A binder for this site on homeobox protein HD-8 from Nosematidae faces mixed chemistry: helices bearing greasy, polar and charged side chains lie beside a loop rich in acids and leucines. The binder here is a nanobody. All structures and binding effects below come from computed models of the complex, and none from measurement.

Target sequence: MDEKEYDTVIGLLKLKSMNKSQTPHVKSKKTLKQKRILERVFQITSYPSSITQQDISIILNIPQRSVQIWFQNARHKLKNRTNKDELLDDNNEIPPSVLFKLVNDNKI

Starting nanobody: QVQLVESGGGLVQPGRSLRLSCAASGYDVSLPTMAWYRQAPGKQRELVASINYRGDTNYADSVKGRFTISRDNGKNTVYLQMNSLKPEDTAVYYCNVPRTDYWGQGTQVTVSS

Residues are numbered sequentially along each chain, without an antibody numbering scheme. Replacements are always in the binder, and each design builds on the best design so far.

In the starting binder, R99 in CDR3 hydrogen-bonds to the backbone of target F42, Q43 and I44 and rests against F42 and L78. Does R99E make the modelled binder less sticky?

Prediction: No, about equally sticky, and the replacement is not kept. The pose shifts: E99 hydrogen-bonds to target S46, and binder L31 gains packing on target R40, Q43 and I44, while binder Y27 and T33 lose their bonds to Q43. The new contacts may offset the lost ones.

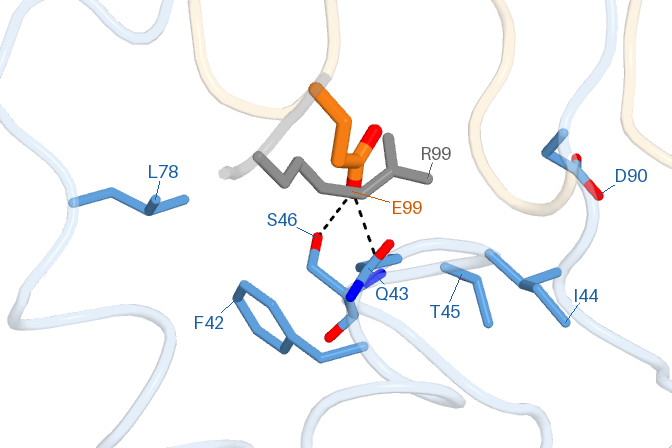
R99E near target F42, Q43, I44 and S46, with the old side chain gray, the new one orange and target residues blue. Throughout, dashed lines are the polar contacts of just the one model drawn; the text goes by what most predictions agree on, which may be fewer bonds.

Y27 in CDR1 hydrogen-bonds to target Q43 and lies against Q43 and I108, while Y59 in CDR2 grazes target L87. Is Y27R+Y59R predicted to bind more tightly?

Prediction: No, less tightly, so it is dropped. R27 loses the tyrosine's contacts and sits near target R36, and R59 finds no lasting partner. Charge repulsion and the lost bond plausibly outweigh new contacts from binder D28 and S30 to target R40.

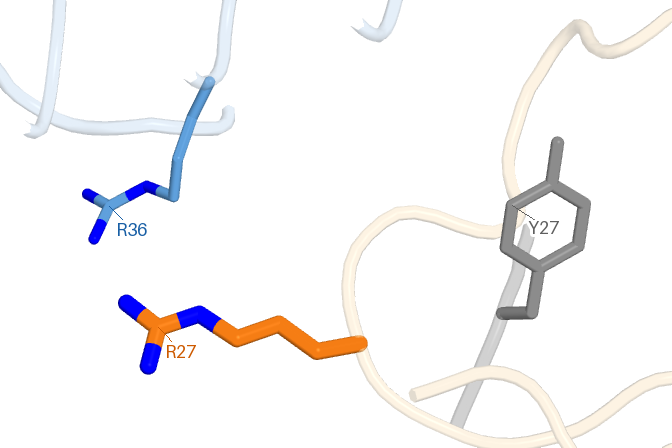
Y27R near target R36, with the old binder laid onto the new pose.

Binder R99 bonds to the target backbone, and Y102, also in CDR3, leans on target I108. Might R99Y+Y102K be expected to bind more poorly?

Prediction: Yes, poorer binding is expected, and neither is kept. Y99 packs against target F42, L78 and L88 without the backbone bonds, and K102 makes no stable contact. Either loss could be responsible.

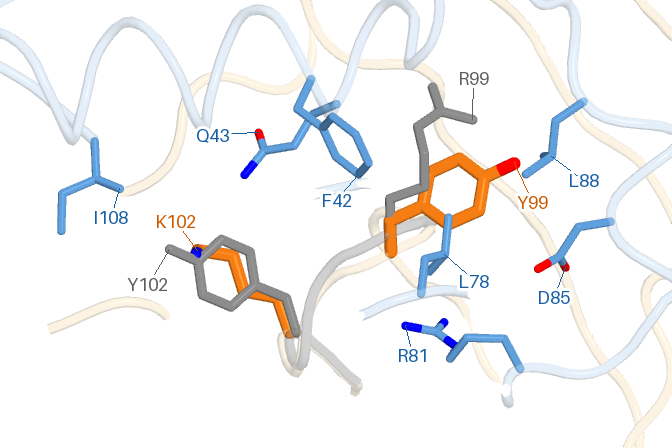
R99Y+Y102K among target F42, L78, L88 and I108.

P32 in CDR1 sits against target Q43, while N52 in CDR2 has no regular partner. Would P32I+N52Y be a step backward?

Prediction: Yes, computed binding worsens, and both are discarded. Y52 reaches target L88 and D90, but I32 only brushes Q43. Binder T33 loses its backbone bond to target Q43, and binder S50 its bond to L87. The bulkier side chains may displace their neighbours.

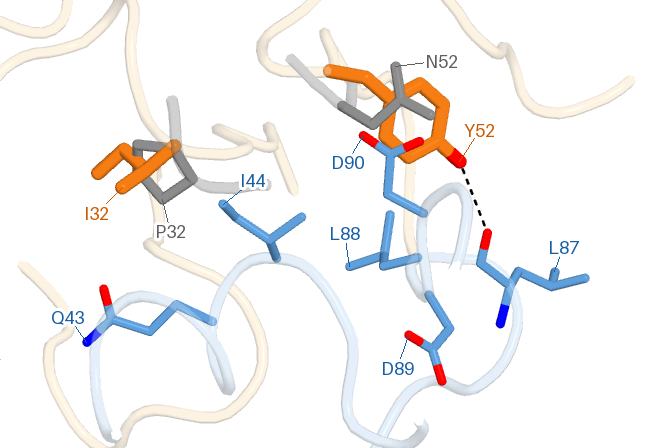
P32I+N52Y near target Q43, L88 and D90.

T33 in CDR1 forms a backbone-to-backbone hydrogen bond with target Q43. Does T33V lose or gain predicted affinity?

Prediction: It gains, and becomes the best design so far. The backbone bond survives, binder L31 now meets target I44, and binder D101 forms a salt bridge with target R81. Valine swaps threonine's hydroxyl for a methyl, which probably suits the nearby target I44 and L88.

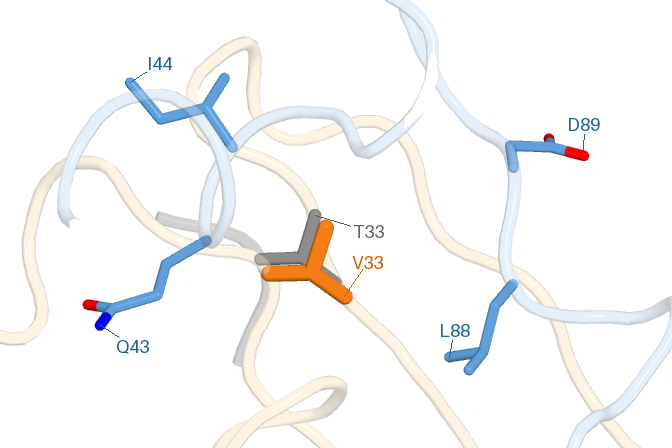
T33V beside target Q43, I44 and L88.

D28 in CDR1 lies near the like-charged target D105. Binder R99 keeps its backbone bonds and packs against target F42, T45, S46 and L78. With D28E+R99V, would modelled binding remain the same?

Prediction: No, it would fall sharply, and the pair is rejected. No reliable pose emerges, so there are no contacts to explain the result. Valine lacks arginine's reach and side-chain hydrogen bonding, but its effect is not isolated.

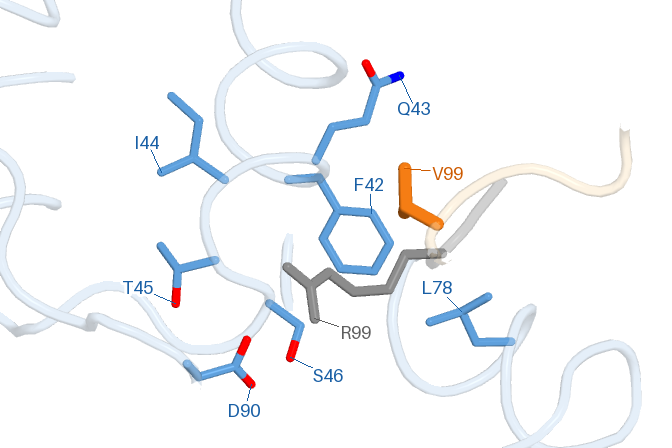
R99V laid onto the earlier design's pose, near target F42, Q43, I44 and L78.

L31 in CDR1 nestles against target I44, V98 and L102, while binder N52 still has no regular partner. Does L31P+N52S make the modelled binder less sticky?

Prediction: Yes, far less, and it is set aside. The binder cannot be placed with confidence. Proline may both strip leucine from a hydrophobic patch and bend the loop, though N52S could contribute.

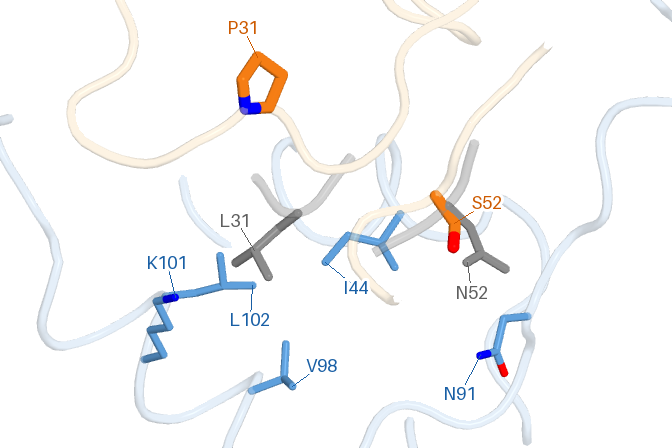
L31P+N52S laid onto the earlier design's pose, near target I44, N91, V98 and L102.

V29 in CDR1 makes no lasting target contact, and P98 in CDR3 rests on target L88. Is V29I+P98A predicted to bind more tightly?

Prediction: Yes, more tightly, and both are carried forward. I29 remains out of contact and A98 still meets L88. Binder V33 gains packing on target I44 and binder Y53 on target V98, while binder Y27 stops packing against Q43. The loops may settle better, but neither replacement can take sole credit.

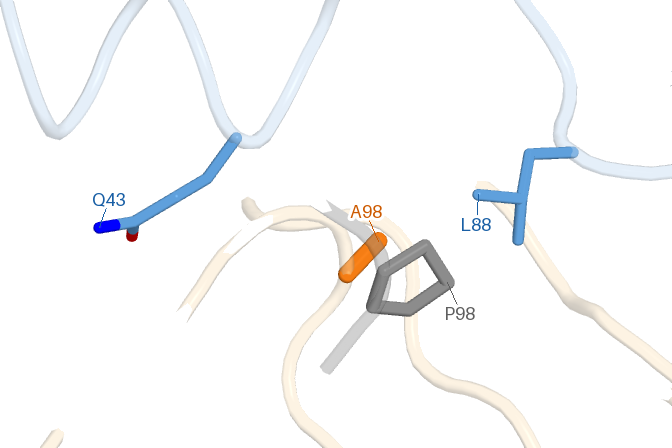
P98A beside target Q43 and L88.

Binder Y59 only skims target L87. Might Y59S be expected to bind more poorly?

Prediction: No, binding should be similar, and tyrosine stays. S59 has no steady partner, suggesting that this position matters little and that Y27R was the likelier burden in Y27R+Y59R.

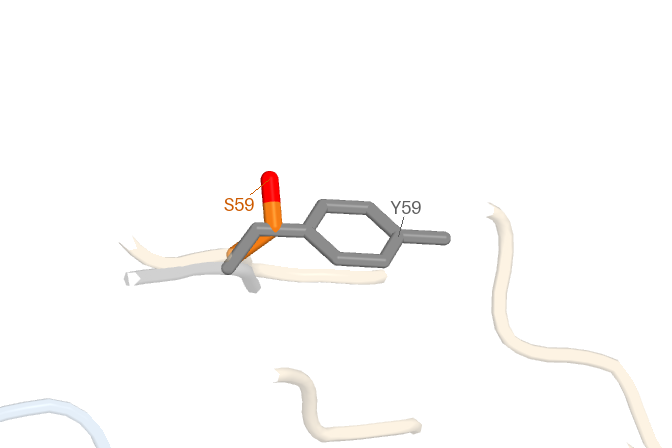
Y59S, with no target residue close enough to be drawn.

Binder A98 touches target L88, and its neighbour R99 bonds to the backbone of target F42, Q43 and I44. Would A98P+R99G be a step backward?

Prediction: Yes, a large one in computed binding, so it is dropped. No trustworthy pose is found. Earlier designs docked with proline at 98, so suspicion falls on glycine, which removes the side chain at 99 and loosens the loop.

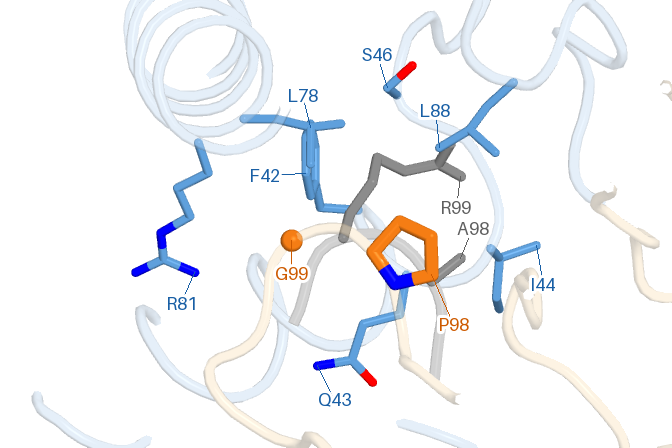
A98P+R99G near target F42, Q43, I44 and L88.

Binder V33 bonds to the backbone of target Q43 and packs against I44, while binder A98 lies on target L88. Does V33T+A98E lose or gain predicted affinity?

Prediction: It loses a great deal, and neither is kept. T33 retains the bond but leaves I44. E98 merely grazes Q43, and both it and framework L47 lose target L88. Besides undoing the favorable valine, the pair puts an acid near target D85 and D89, a probable mismatch.

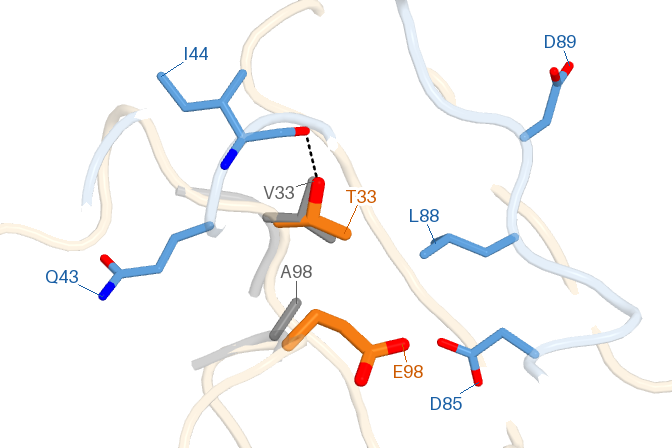
V33T+A98E near target I44, D85, L88 and D89.

In CDR2, Y53 covers target I44 and V98, and R54 lies along target N91. With Y53H+R54K, would modelled binding remain the same?

Prediction: No, it would decrease, and the pair is discarded. H53 reaches only I44, K54 scarcely meets N91, and binder V33 loses I44. The smaller, more polar ring probably covers this hydrophobic patch less well, though lysine may share the cost.

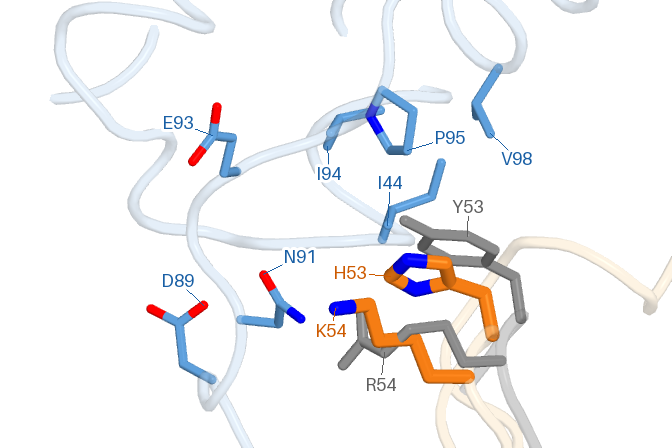
Y53H+R54K near target I44, N91 and V98.

Binder Y27 hydrogen-bonds to target Q43, and binder D28 remains close to target D105. Does Y27L+D28E make the modelled binder less sticky?

Prediction: No, about equally sticky, and the best design so far stands. L27 gives up the bond, while E28 leaves D105 and brushes target R40. Either the bond is dispensable or reduced repulsion compensates.

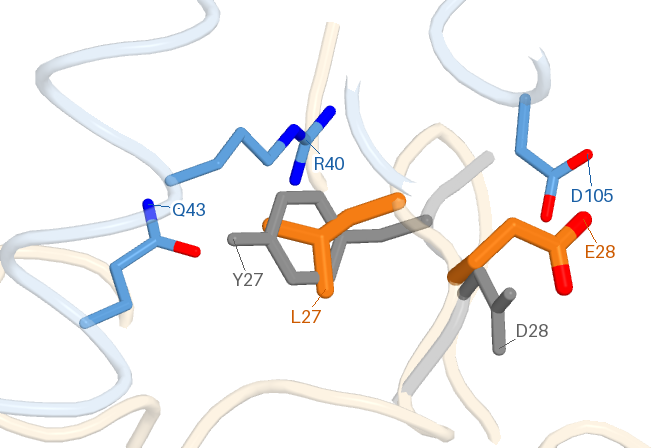
Y27L+D28E near target R40, Q43 and D105.

Binder P32 rests on target Q43, and binder V33 holds that residue's backbone while touching I44. Is P32T+V33T predicted to bind more tightly?

Prediction: No, less tightly, so it is rejected. Both threonines make only glancing contacts, the backbone bond disappears, and binder L31 leaves target V98. A new salt bridge from binder R54 to target D90 apparently cannot make up for the looser CDR1.

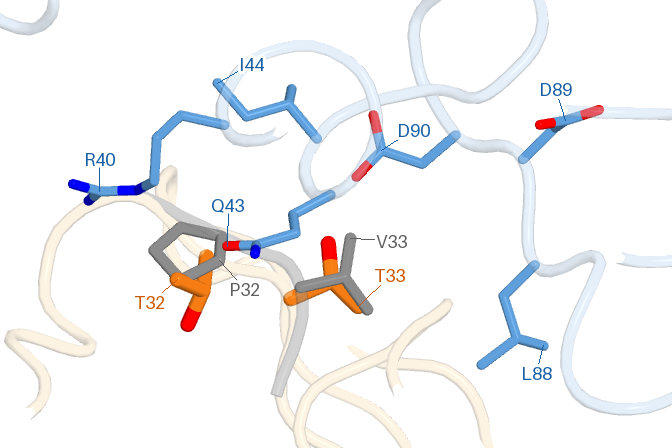
P32T+V33T near target R40, Q43, I44 and D90.

Binder Y27 hydrogen-bonds to target Q43, and T100 in CDR3 packs against the same residue. Might Y27H+T100S be expected to bind more poorly?

Prediction: No, it should bind better, and both are carried forward. H27 preserves the bond, and S100 lightly touches target Q43 and R81. Binder V33 loses target I44, but binder R99 gains a bond to the backbone of target D89. Smaller side chains may let CDR3 settle closer to the acidic loop, though their effects are not separated.

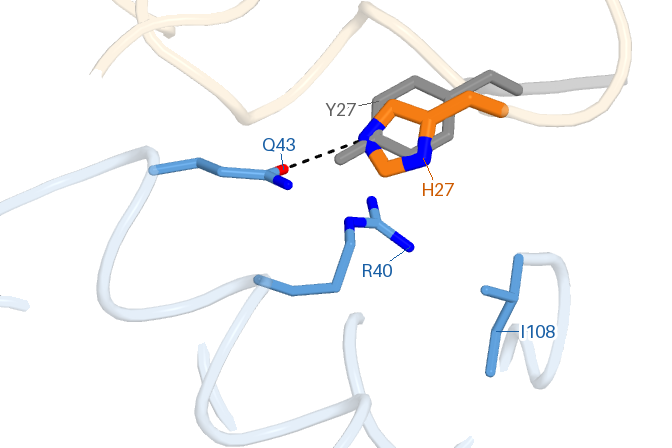
Y27H near target R40, Q43 and I108.

Binder R99 now bonds to the backbone of target F42, Q43, I44 and D89 and forms a salt bridge with D90. Binder Y102 just brushes target Q43. Would R99V+Y102R be a step backward?

Prediction: Yes, computed binding worsens greatly, and both are dropped. The model offers no dependable pose. Valine cannot span those partners, which is a likely cause, although Y102R is not tested alone.

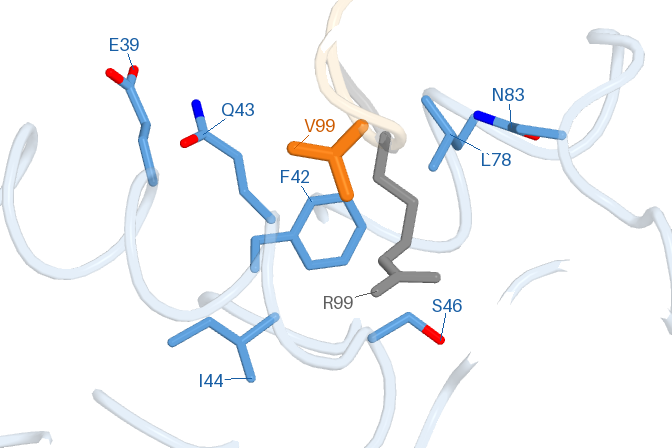
R99V laid onto the earlier design's pose, near target F42, Q43, I44 and L78.

Binder P32 sits against target Q43, while binder R99 links the target's helix to its acidic loop. Does P32V+R99M lose or gain predicted affinity?

Prediction: It loses heavily, and is not kept. Again the placement is too uncertain to show contacts. Methionine is long but lacks arginine's charge and hydrogen-bond donors, and losing proline may also unsettle CDR1.

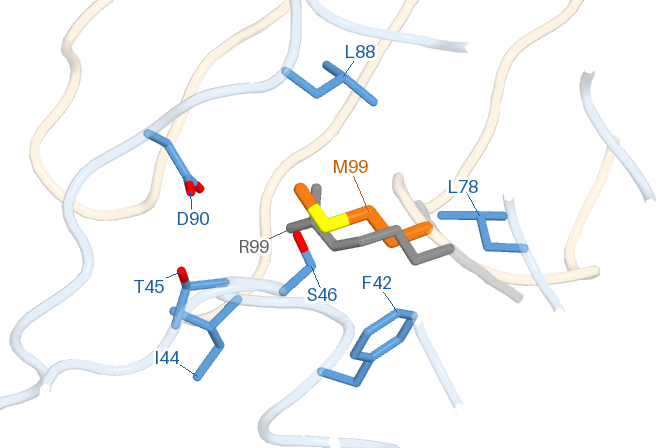
R99M among target F42, I44, L78 and D90.

The best design overall carries Y27H+V29I+T33V+P98A+T100S. It is predicted to bind far better than the starting nanobody, with a confidently modelled interface.

Final nanobody: QVQLVESGGGLVQPGRSLRLSCAASGHDISLPVMAWYRQAPGKQRELVASINYRGDTNYADSVKGRFTISRDNGKNTVYLQMNSLKPEDTAVYYCNVARSDYWGQGTQVTVSS

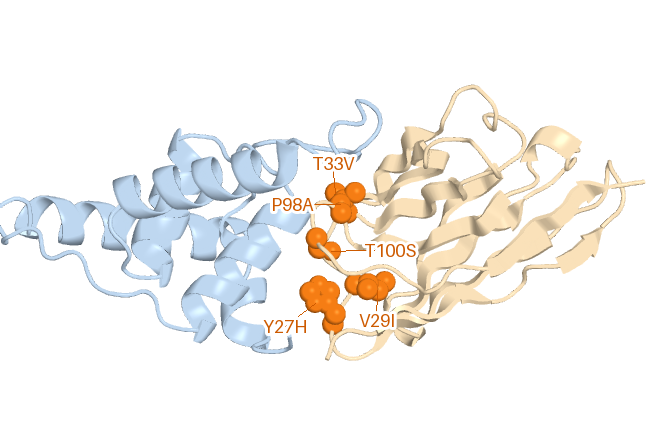
The whole final complex, with the target pale blue, the binder pale orange and side chains that differ from the start as orange spheres.

The predictions favor a binder that grips both the helix around target Q43 and the loop from L87 to D90. Arginine at binder position 99 links them through backbone hydrogen bonds and a salt bridge. Every paired replacement that removed it fared worse, although glutamate alone held level in a shifted pose. Target Q43 is best met by proline at binder 32, valine at 33 and a hydrogen-bonding ring such as histidine at 27.

The models also favor hydrophobic cover, with binder L31 and Y53 on the patch around target V98, and binder L47 and a small residue at 98 against target L88. Binder S50 and N58 bond to the backbone of target L87, and binder D101 pairs with target R81, while position 59 seems to matter little. On evidence mostly from paired replacements, the choices to avoid are arginine at binder 27, proline at 31, threonine at 33, an acid at 98 and uncharged substitutes at 99.